The target is a ribosomal protein eL8/eL30/eS12/Gadd45 domain-containing protein from Clostridia.

Target sequence: MVERLLGKKVVGIKQSLKAINNGEVKSLYVASDADTKLIEPVLKLAQQNSLEVNYVKTMKDLGKLCGIDVGAATAVILKD

Starting nanobody, numbered sequentially along the chain: EVQLVESGGGLVQPGGSLRLSCAASGFTFELYDMSWVRQAPGKGLEWIGRINGSGNTHYNPSLESLVTISRDNSKNTLYLQMNSLRAEDTATYYCARGTYSTFSSSSWEMGYWGQGTTVTVSS

This is the structural model for those sequences.
Amino acid sequence: MVERLLGKKVVGIKQSLKAINNGEVKSLYVASDADTKLIEPVLKLAQQNSLEVNYVKTMKDLGKLCGIDVGAATAVILKD
Amino acid sequence: EVQLVESGGGLVQPGGSLRLSCAASGFTFELYDMSWVRQAPGKGLEWIGRINGSGNTHYNPSLESLVTISRDNSKNTLYLQMNSLRAEDTATYYCARGTYSTFSSSSWEMGYWGQGTTVTVSS
């Protein structure tokens, strides 16, 4: 059985930063094996906005959770 | 390079207390959730708890009364305080960067782990 994230989502660092800045984010997911320097701006913005961060083991796993064939460093689930 | 180095393990008598430390380097420590995990001899990994960058904690309910996780972001150090230690608390204790995904149905694996520090609780 393949686990999937439910709801409207955006994938990727730039899209995640934009959604967080707009106050549109319900949940943030980050891959633990993503490039440390690339994900830190997302983590910093999440901290500033008091968002809880959900860590996924690998970019491959996060990509699968998002229903895509490639890895993902970050993804967000949008508010309704 | 991300590095996590646990210390503070050793031999302790039942009922004793011990504080473990995890020195972190190679990343901006205060931005990351941190976790403690342990593995008793011949057993699988057991999650102890996690702490976010602001100091908010979540614990394994079965261990919540026995452990306290804290961090000192100015020293890039994560701590695990253990009290009223029992023989079953004998294990290798690891710190890890991040929290574990709840989407895995099998075993826990960590991207960045320390080498572990061994705690032995024995008379």
């Amino acid at each position: 059985m393949v686990e999937r994230l439910l709801g409207k989502k955006v994938v990727g660092i730039k899209q995640s930063l934009k959604a967080i800045n707009n106050g549109e984010v319900k949940s943030l997911y980050v891959a633990s094996d993503a490039d440390t320097k690339l994900i830190e701006p997302v983590l910093k913005l999440a901290q500033q906005n008091s968002l809880e961060v959900n860590y996924v083991k690998t970019m491959k796993d996060l990509g699968k959770l998002c229903g895509i064939d490639v890895g993902a460093a970050t993804a967000v689930i949008l508010k309704d | 390079e991300v590095q996590l180095v646990e210390s503070g393990g050793g031999l302790v008598q039942p009922g004793g207390s011990l504080r473990l430390s995890c020195a972190a380097s190679g990343f901006t420590f205060e931005l990351y959730d941190m976790s403690w995990v342990r593995q008793a001899p011949g057993k699988g990994l057991e999650w102890i708890g996690r702490i976010n960058g602001s100091g908010n904690t979540h614990y394994n309910p079965s261990l919540e009364s026995l452990v306290t996780i804290s961090r000192d972001n100015s020293k890039n150090t994560l701590y695990l305080q253990m009290n009223s230690l029992r023989a079953e608390d004998t294990a290798t204790y690891y710190c890890a960067r991040g929290t574990y995904s709840t989407f895995s149905s099998s075993s826990w694996e960590m991207g960045y782990w320390g080498q572990g520090t061994t705690v032995t609780v024995s008379s």

All structures here are predicted, and every binding outcome is computed from their interfaces rather than measured.

## Variant 1: Y100R and F103Y

Together, Y100R and F103Y in CDR3 are expected to reduce affinity, leaving the starting design as the current lead. Binder Tyr100 only grazes target Tyr55, and Phe103 has no stable partner. The variant cannot be placed reliably on the target, and these sparse contacts do not explain the loss.

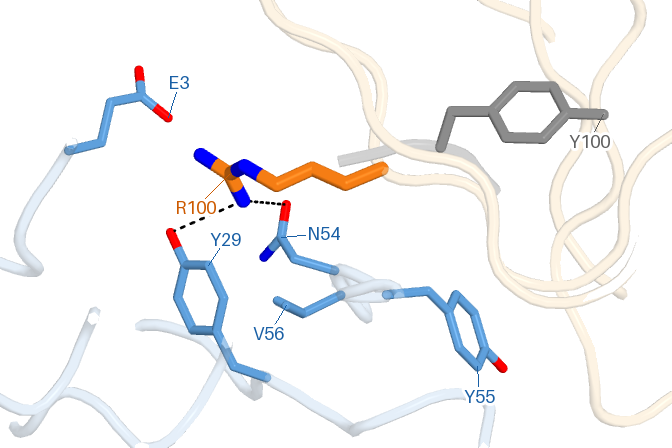
Y100R, with the old side chain in gray, the new in orange, and target residues including Tyr29, Asn54 and Tyr55 in blue. In every panel, a dashed line is a polar contact in that particular model; the discussion ignores those that don't recur across predictions.

## Variant 2: F27V, F103R and E109K

The predicted effect of F27V, F103R and E109K is strongly negative, and no dependable binding mode emerges. Neither phenylalanine makes much contact in the current lead, but binder Glu109 forms a salt bridge with target Lys57. A lysine could turn that attraction into repulsion, although its effect is not isolated.

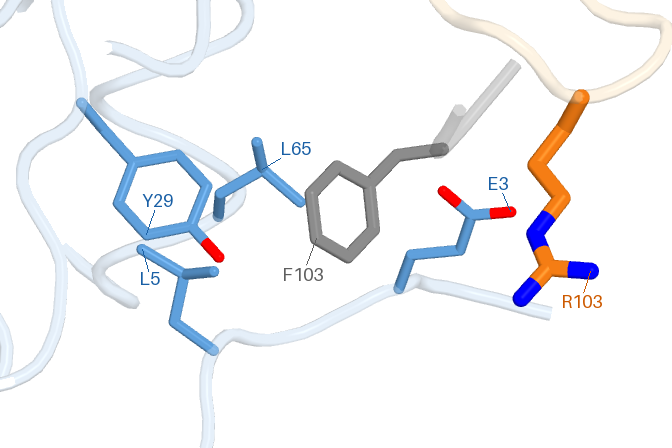
F103R, overlaid on the earlier pose, near target Leu5, Tyr29 and Leu65.

## Variant 3: Y32N, D33E and S54F

Combining Y32N, D33E and S54F is predicted to destabilize the complex severely. Binder Tyr32 hydrogen-bonds to Glu40 and packs against Glu40 and Leu43 on a target helix, while binder Asp33 rests on target Tyr55 and Ser54 skims target Gln47. The new geometry is uncertain, but asparagine probably cannot replace the ring's packing.

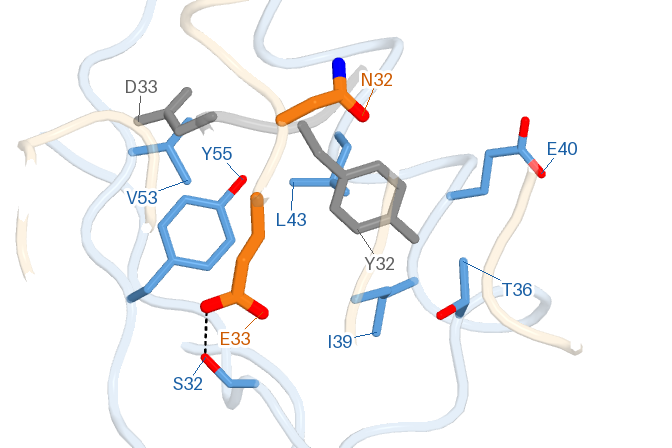
Y32N and D33E beside target Glu40, Leu43 and Tyr55.

## Variant 4: G53N and G98T

G53N with G98T is expected to reduce affinity sharply. The two binder glycines lightly touch target Gln47 and Tyr55, respectively. Added side chains might crowd the interface or restrict the loops' backbone angles, but no reliable pose is available to show either.

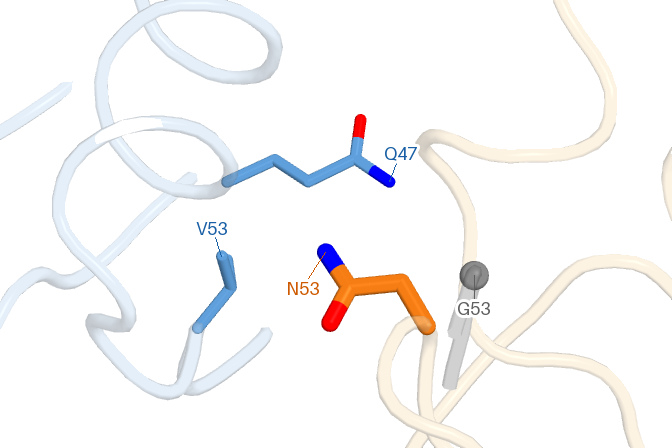
G53N near target Gln47 and Val53.

## Variant 5: T28V and L31T

For T28V and L31T in CDR1, the predicted effect is strongly negative, with the binder's position unresolved. Binder Thr28 hydrogen-bonds to target Glu40, and Leu31 lies against target Glu40, Leu43 and Lys44. Valine lacks the hydroxyl and threonine is shorter than leucine, so both may loosen the hold on this helix.

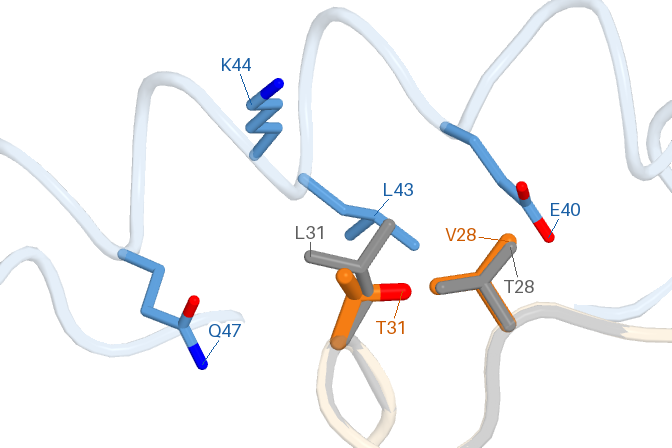
T28V and L31T, overlaid on the earlier pose, with target Glu40, Leu43 and Lys44.

## Variant 6: T28N and L31Q

At the same positions, T28N and L31Q are predicted to destabilize the complex greatly, again without a trustworthy pose. Both amides can form hydrogen bonds, which suggests that polarity alone does not replace threonine's geometry at target Glu40 or leucine's nonpolar surface against the helix.

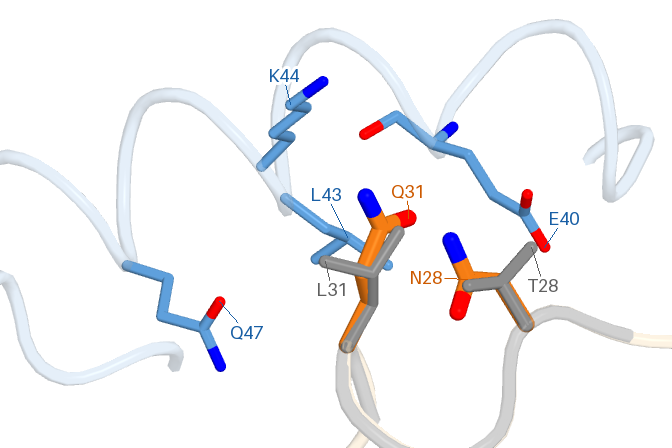
T28N and L31Q, overlaid on the earlier pose, with target Glu40, Leu43 and Lys44.

## Variant 7: H58K, S101Y and G111Y

H58K, S101Y and G111Y are expected to enhance affinity greatly, and all three carry forward in the current lead. Where Gly111 has no lasting contact, binder Tyr111 packs against target loop residues Ser32, Asp33 and Lys57. Neither Lys58 nor Tyr101 engages the target steadily in this model. The added ring at 111 is the most visible explanation, though the mutations are not tested separately.

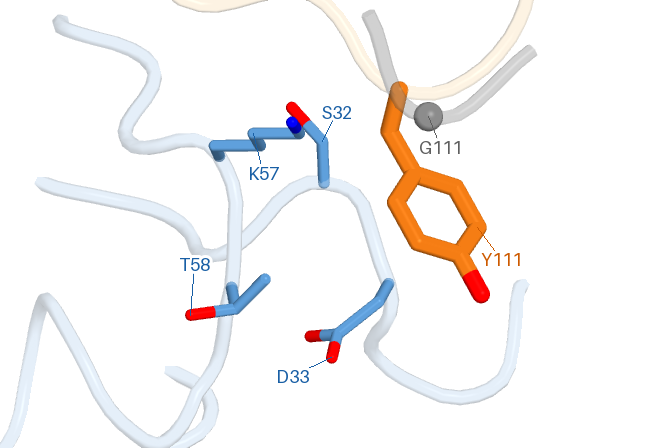
G111Y beside target Ser32, Asp33 and Lys57.

## Variant 8: Y32D, R50Q and S104T

Against the updated lead, Y32D, R50Q and S104T have a strongly negative predicted effect and yield no credible pose. Binder Asp32 would replace a packed ring with a negative charge near target Glu40, while Gln50 cannot keep Arg50's salt bridge to target Glu52. Binder Ser104 has only a glancing contact with target Met1 to lose.

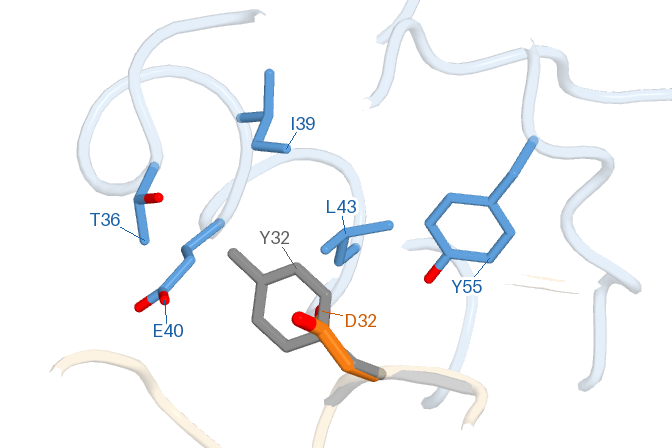
Y32D, overlaid on the earlier pose, near target Thr36, Glu40 and Leu43.

## Variant 9: G98V and S104P

The pair G98V and S104P is predicted to destabilize the complex severely. The original residues merely brush target Tyr55 and Met1, and the variant's contacts cannot be assigned. A branched valine and a rigid proline may distort CDR3.

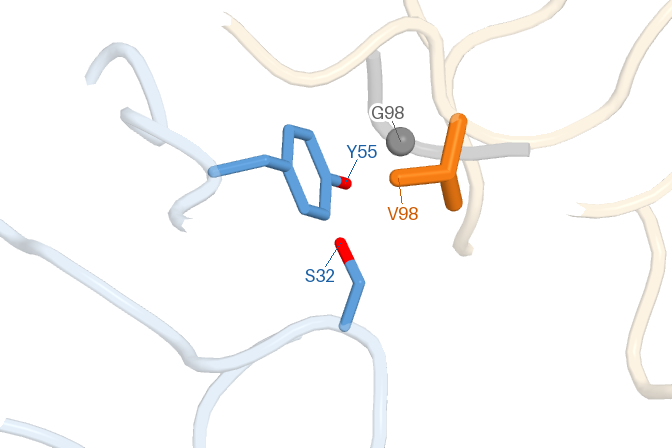
G98V near target Ser32 and Tyr55.

## Variant 10: Y32H, D33W and M110Y

With Y32H, D33W and M110Y, predicted affinity is essentially unchanged, and the current lead stays. Binder His32 preserves tyrosine's hydrogen bond to target Glu40 and its helix packing. Trp33 covers target Glu52, Val53 and Tyr55, removing a like charge near Glu52 but losing the backbone hydrogen bond to Tyr55. Tyr110 finds no steady partner.

The pose also shifts: binder Tyr101 reaches target Val56 and Phe103 reaches target Leu5 and Leu65, while binder Glu30 loses its backbone bond to target Gln47. Gains and losses may cancel.

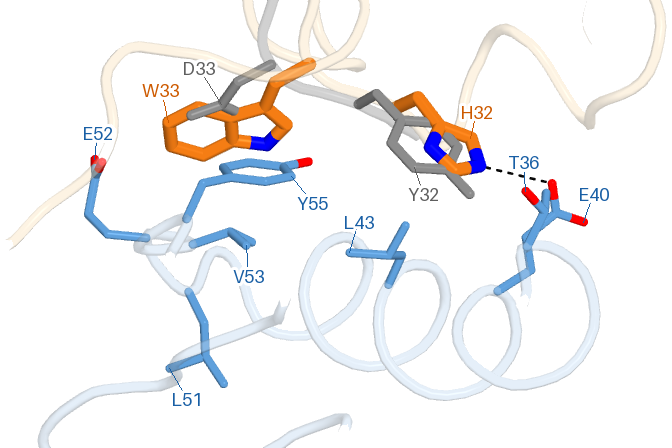
Y32H and D33W with target Glu40, Leu43, Glu52 and Tyr55.

## Variant 11: S54K and Y100Q

S54K and Y100Q are predicted to stabilize the complex, and both join the current lead. Binder Lys54 packs against target Gln47 and hydrogen-bonds to its backbone, whereas the shorter serine hardly reaches it. Gln100 only skims target Tyr55, but neighbouring Tyr101 gains packing against target Val56 and Leu65. The benefit may come from lysine's reach, a better-seated CDR3, or both.

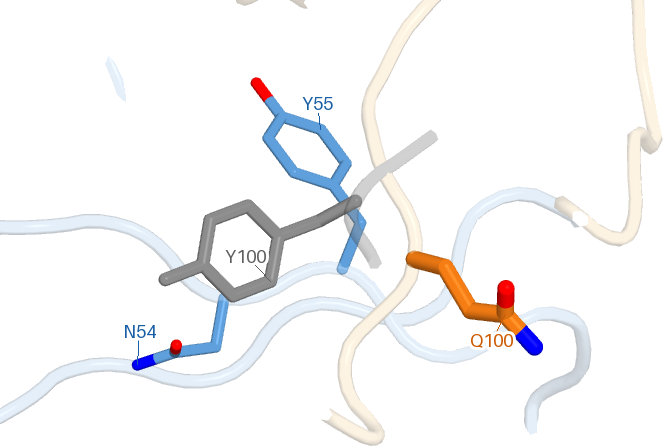
Y100Q beside target Asn54 and Tyr55.

## Variant 12: F27I, T28V and R97V

F27I, T28V and R97V together are expected to reduce affinity sharply. Binder Ile27 remains peripheral, Val28 touches target Glu40 without threonine's hydrogen bonds, and Val97 loses arginine's bond to target Thr36. Binder Tyr101 also leaves target Leu65. New packing elsewhere, including binder Phe103 against target Tyr29, apparently cannot compensate.

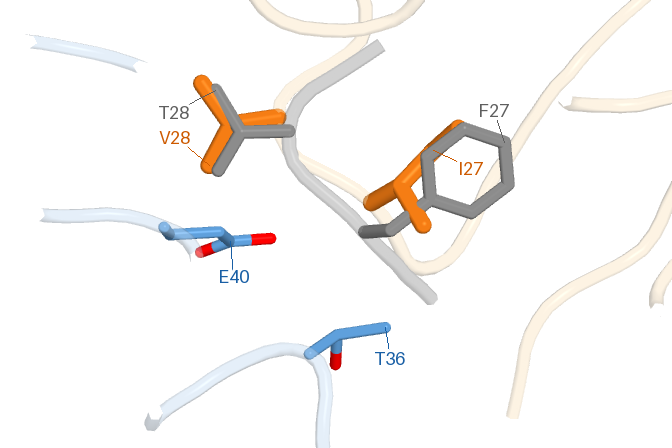
F27I and T28V near target Thr36 and Glu40.

## Variant 13: T99P and Y111D

The predicted effect of T99P with Y111D is strongly negative, and the binding mode is undetermined. Binder Tyr111 lies on target Ser32 and Asp33, so aspartate would remove the ring and bring like charges together. Proline may also strain the loop where Thr99 grazes target Tyr55.

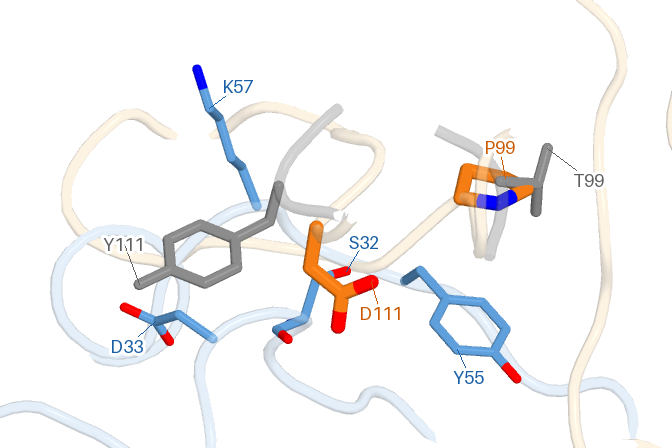
T99P and Y111D, overlaid on the earlier pose, with target Ser32, Asp33 and Tyr55.

## Variant 14: Y32W and G98L

Y32W and G98L are predicted to destabilize the complex. Binder Trp32 keeps the hydrogen bond to target Glu40 and extends its packing to Thr36, Ile39 and Tyr55. Leu98 also meets target Tyr55 and forms a backbone hydrogen bond to target Ser32. These additions do not explain the decline, though binder Tyr101's departure from target Leu65 hints that the bulk displaces CDR3.

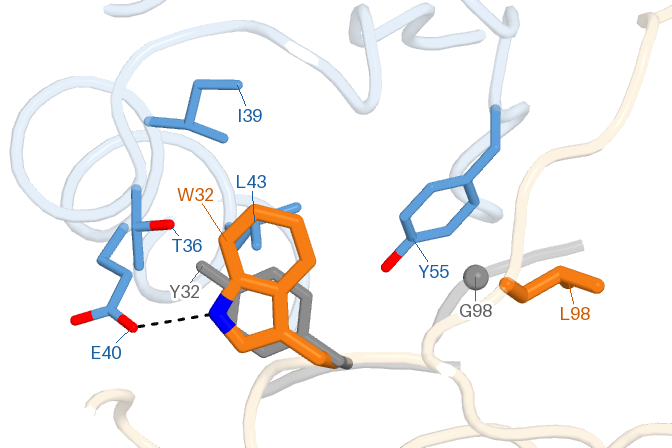
Y32W and G98L among target Thr36, Ile39, Glu40, Leu43 and Tyr55.

## Variant 15: L31H and Y101D

Introducing L31H and Y101D is expected to reduce affinity greatly, leaving no reliable pose. In the current lead, binder Tyr101 packs against target Tyr29, Asn54, Tyr55, Val56 and Leu65, and pairs its backbone with Tyr55. A small, charged aspartate probably suits this largely nonpolar patch poorly. Histidine may also disturb binder Leu31's fit against target Glu40 and Lys44.

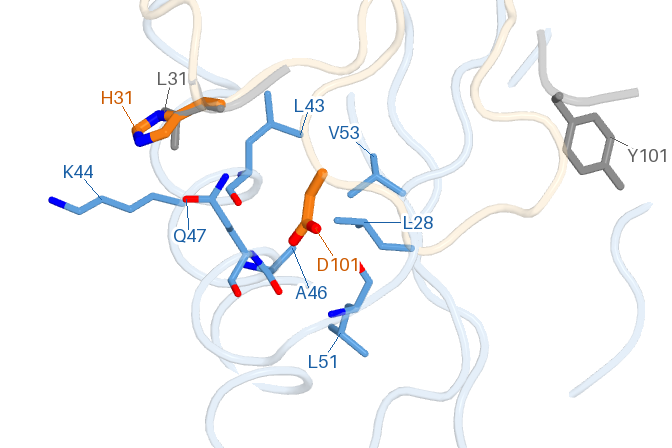
L31H and Y101D, overlaid on the earlier pose, with target Leu43, Lys44, Gln47 and Val53.

## Variant 16: E30Q, D33G and Y111F

For E30Q, D33G and Y111F, the predicted effect is negative. Binder Gln30 and Gly33 keep the backbone hydrogen bonds to target Gln47 and Tyr55, and Phe111 still covers target Ser32 and Asp33. The visible loss is binder residue 33's packing against Tyr55, although the missing hydroxyl at 111 or charge at 30 could also matter.

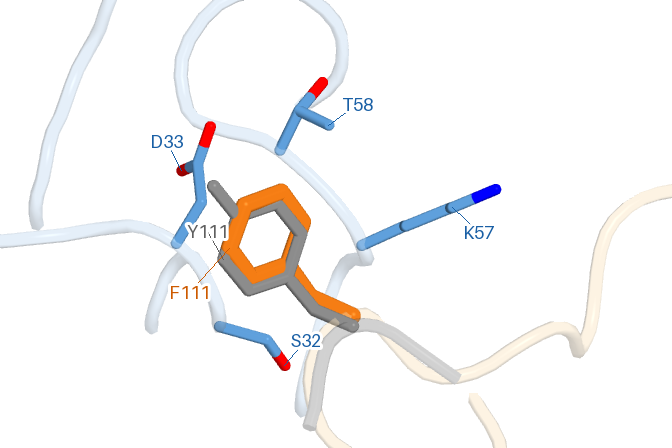
Y111F beside target Ser32, Asp33 and Lys57.

## Variant 17: R97D, G98R and Q100R

R97D, G98R and Q100R are predicted to destabilize the complex severely. Binder Asp97 loses arginine's hydrogen bond to target Thr36, and the new arginines make only faint contact around target Tyr55. Binder Asp33 also loses its backbone bond to Tyr55, suggesting that the disturbance extends to CDR1.

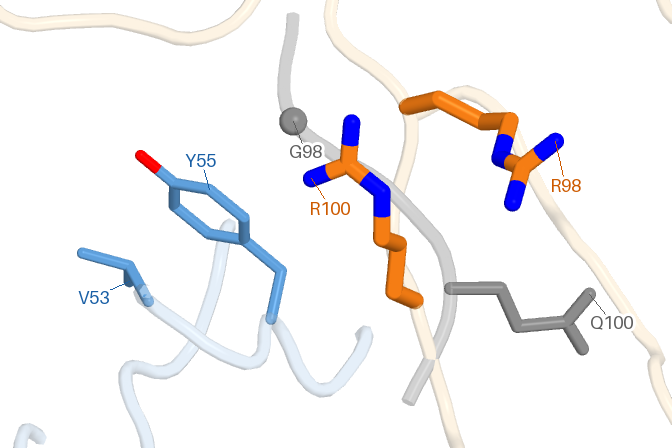
G98R and Q100R near target Val53 and Tyr55.

## Variant 18: G98E, Y111T and Y112R

G98E, Y111T and Y112R have a strongly negative predicted effect, with no dependable placement. Threonine probably cannot cover target Ser32 and Asp33 as binder Tyr111 does. The other mutations add charges where the binder lightly touches target Tyr55 and Ser32, and may share responsibility.

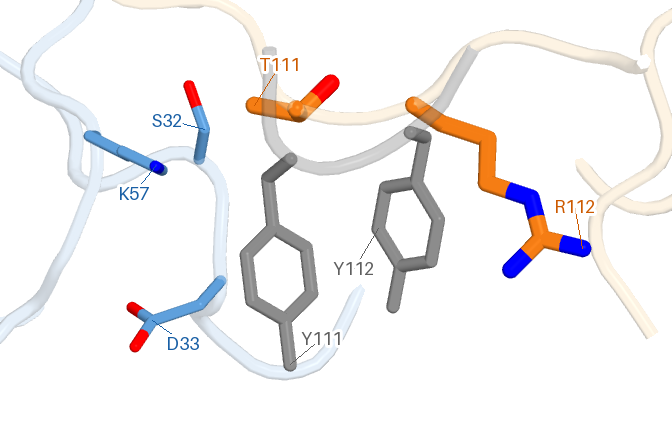
Y111T and Y112R, overlaid on the earlier pose, with target Ser32, Asp33 and Lys57.

## Variant 19: D33V, T99M and E109Y

The combination of D33V, T99M and E109Y is expected to reduce affinity sharply. Binder Val33 still packs against target Tyr55 but lacks the backbone hydrogen bond, Met99 remains marginal, and Tyr101 loses target Leu65. These losses seem to outweigh new packing by binder Tyr109 against target Lys57 and by Leu31 against target Leu43.

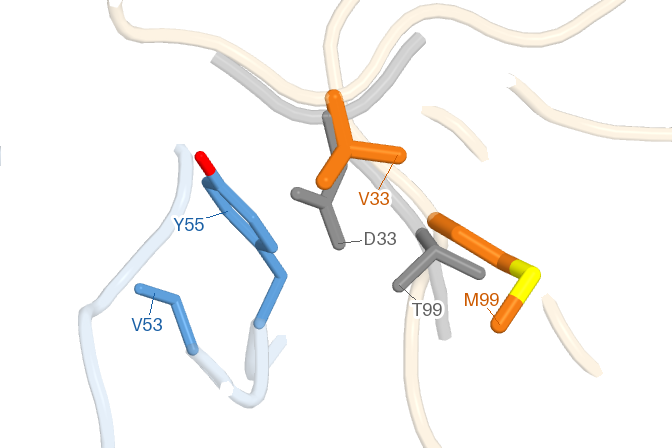
D33V and T99M near target Val53 and Tyr55.

## What the predictions favor

The best design is variant 11, which carries S54K, H58K, Y100Q, S101Y and G111Y. Its interface is modelled with confidence, and its predicted binding is far better than that of the starting nanobody.

Final sequence: EVQLVESGGGLVQPGGSLRLSCAASGFTFELYDMSWVRQAPGKGLEWIGRINGKGNTKYNPSLESLVTISRDNSKNTLYLQMNSLRAEDTATYYCARGTQYTFSSSSWEMYYWGQGTTVTVSS

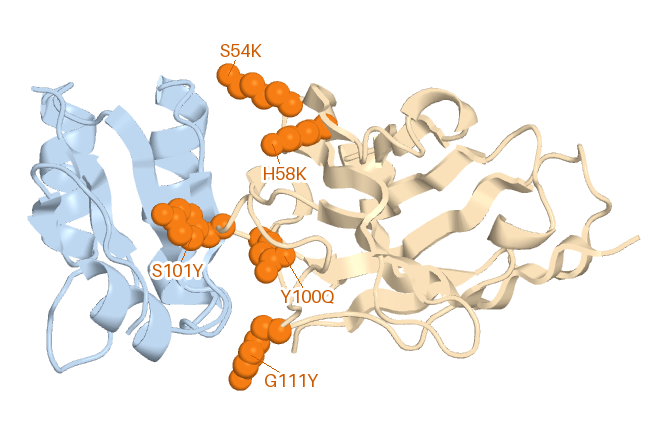
The final complex, with the target in pale blue, the binder in pale orange, and side chains that differ from the start as orange spheres.

Along the target helix, the predictions favor hydrogen bonds supported by packing. Binder Thr28 and Tyr32 bond to target Glu40, with nonpolar Leu31 alongside, while the long side chains of Arg97 and Lys54 reach target Thr36 and Gln47. Position 32 appears to suit a ring that can hydrogen-bond, with histidine tolerated in one combination. Binder Glu30 and Asp33 add backbone hydrogen bonds to target Gln47 and Tyr55.

In CDR3, the models favor aromatic rings at 101, on the target patch around Tyr55, Val56 and Leu65, and at 111, against target Ser32 and Asp33. They disfavor variants with aspartate at binder positions 32, 97, 101 or 111, polar replacements for Leu31, or any tested substitute for Thr28 or Gly98. Because every variant combines mutations, these preferences remain inferences, and added contacts alone do not ensure better predicted affinity.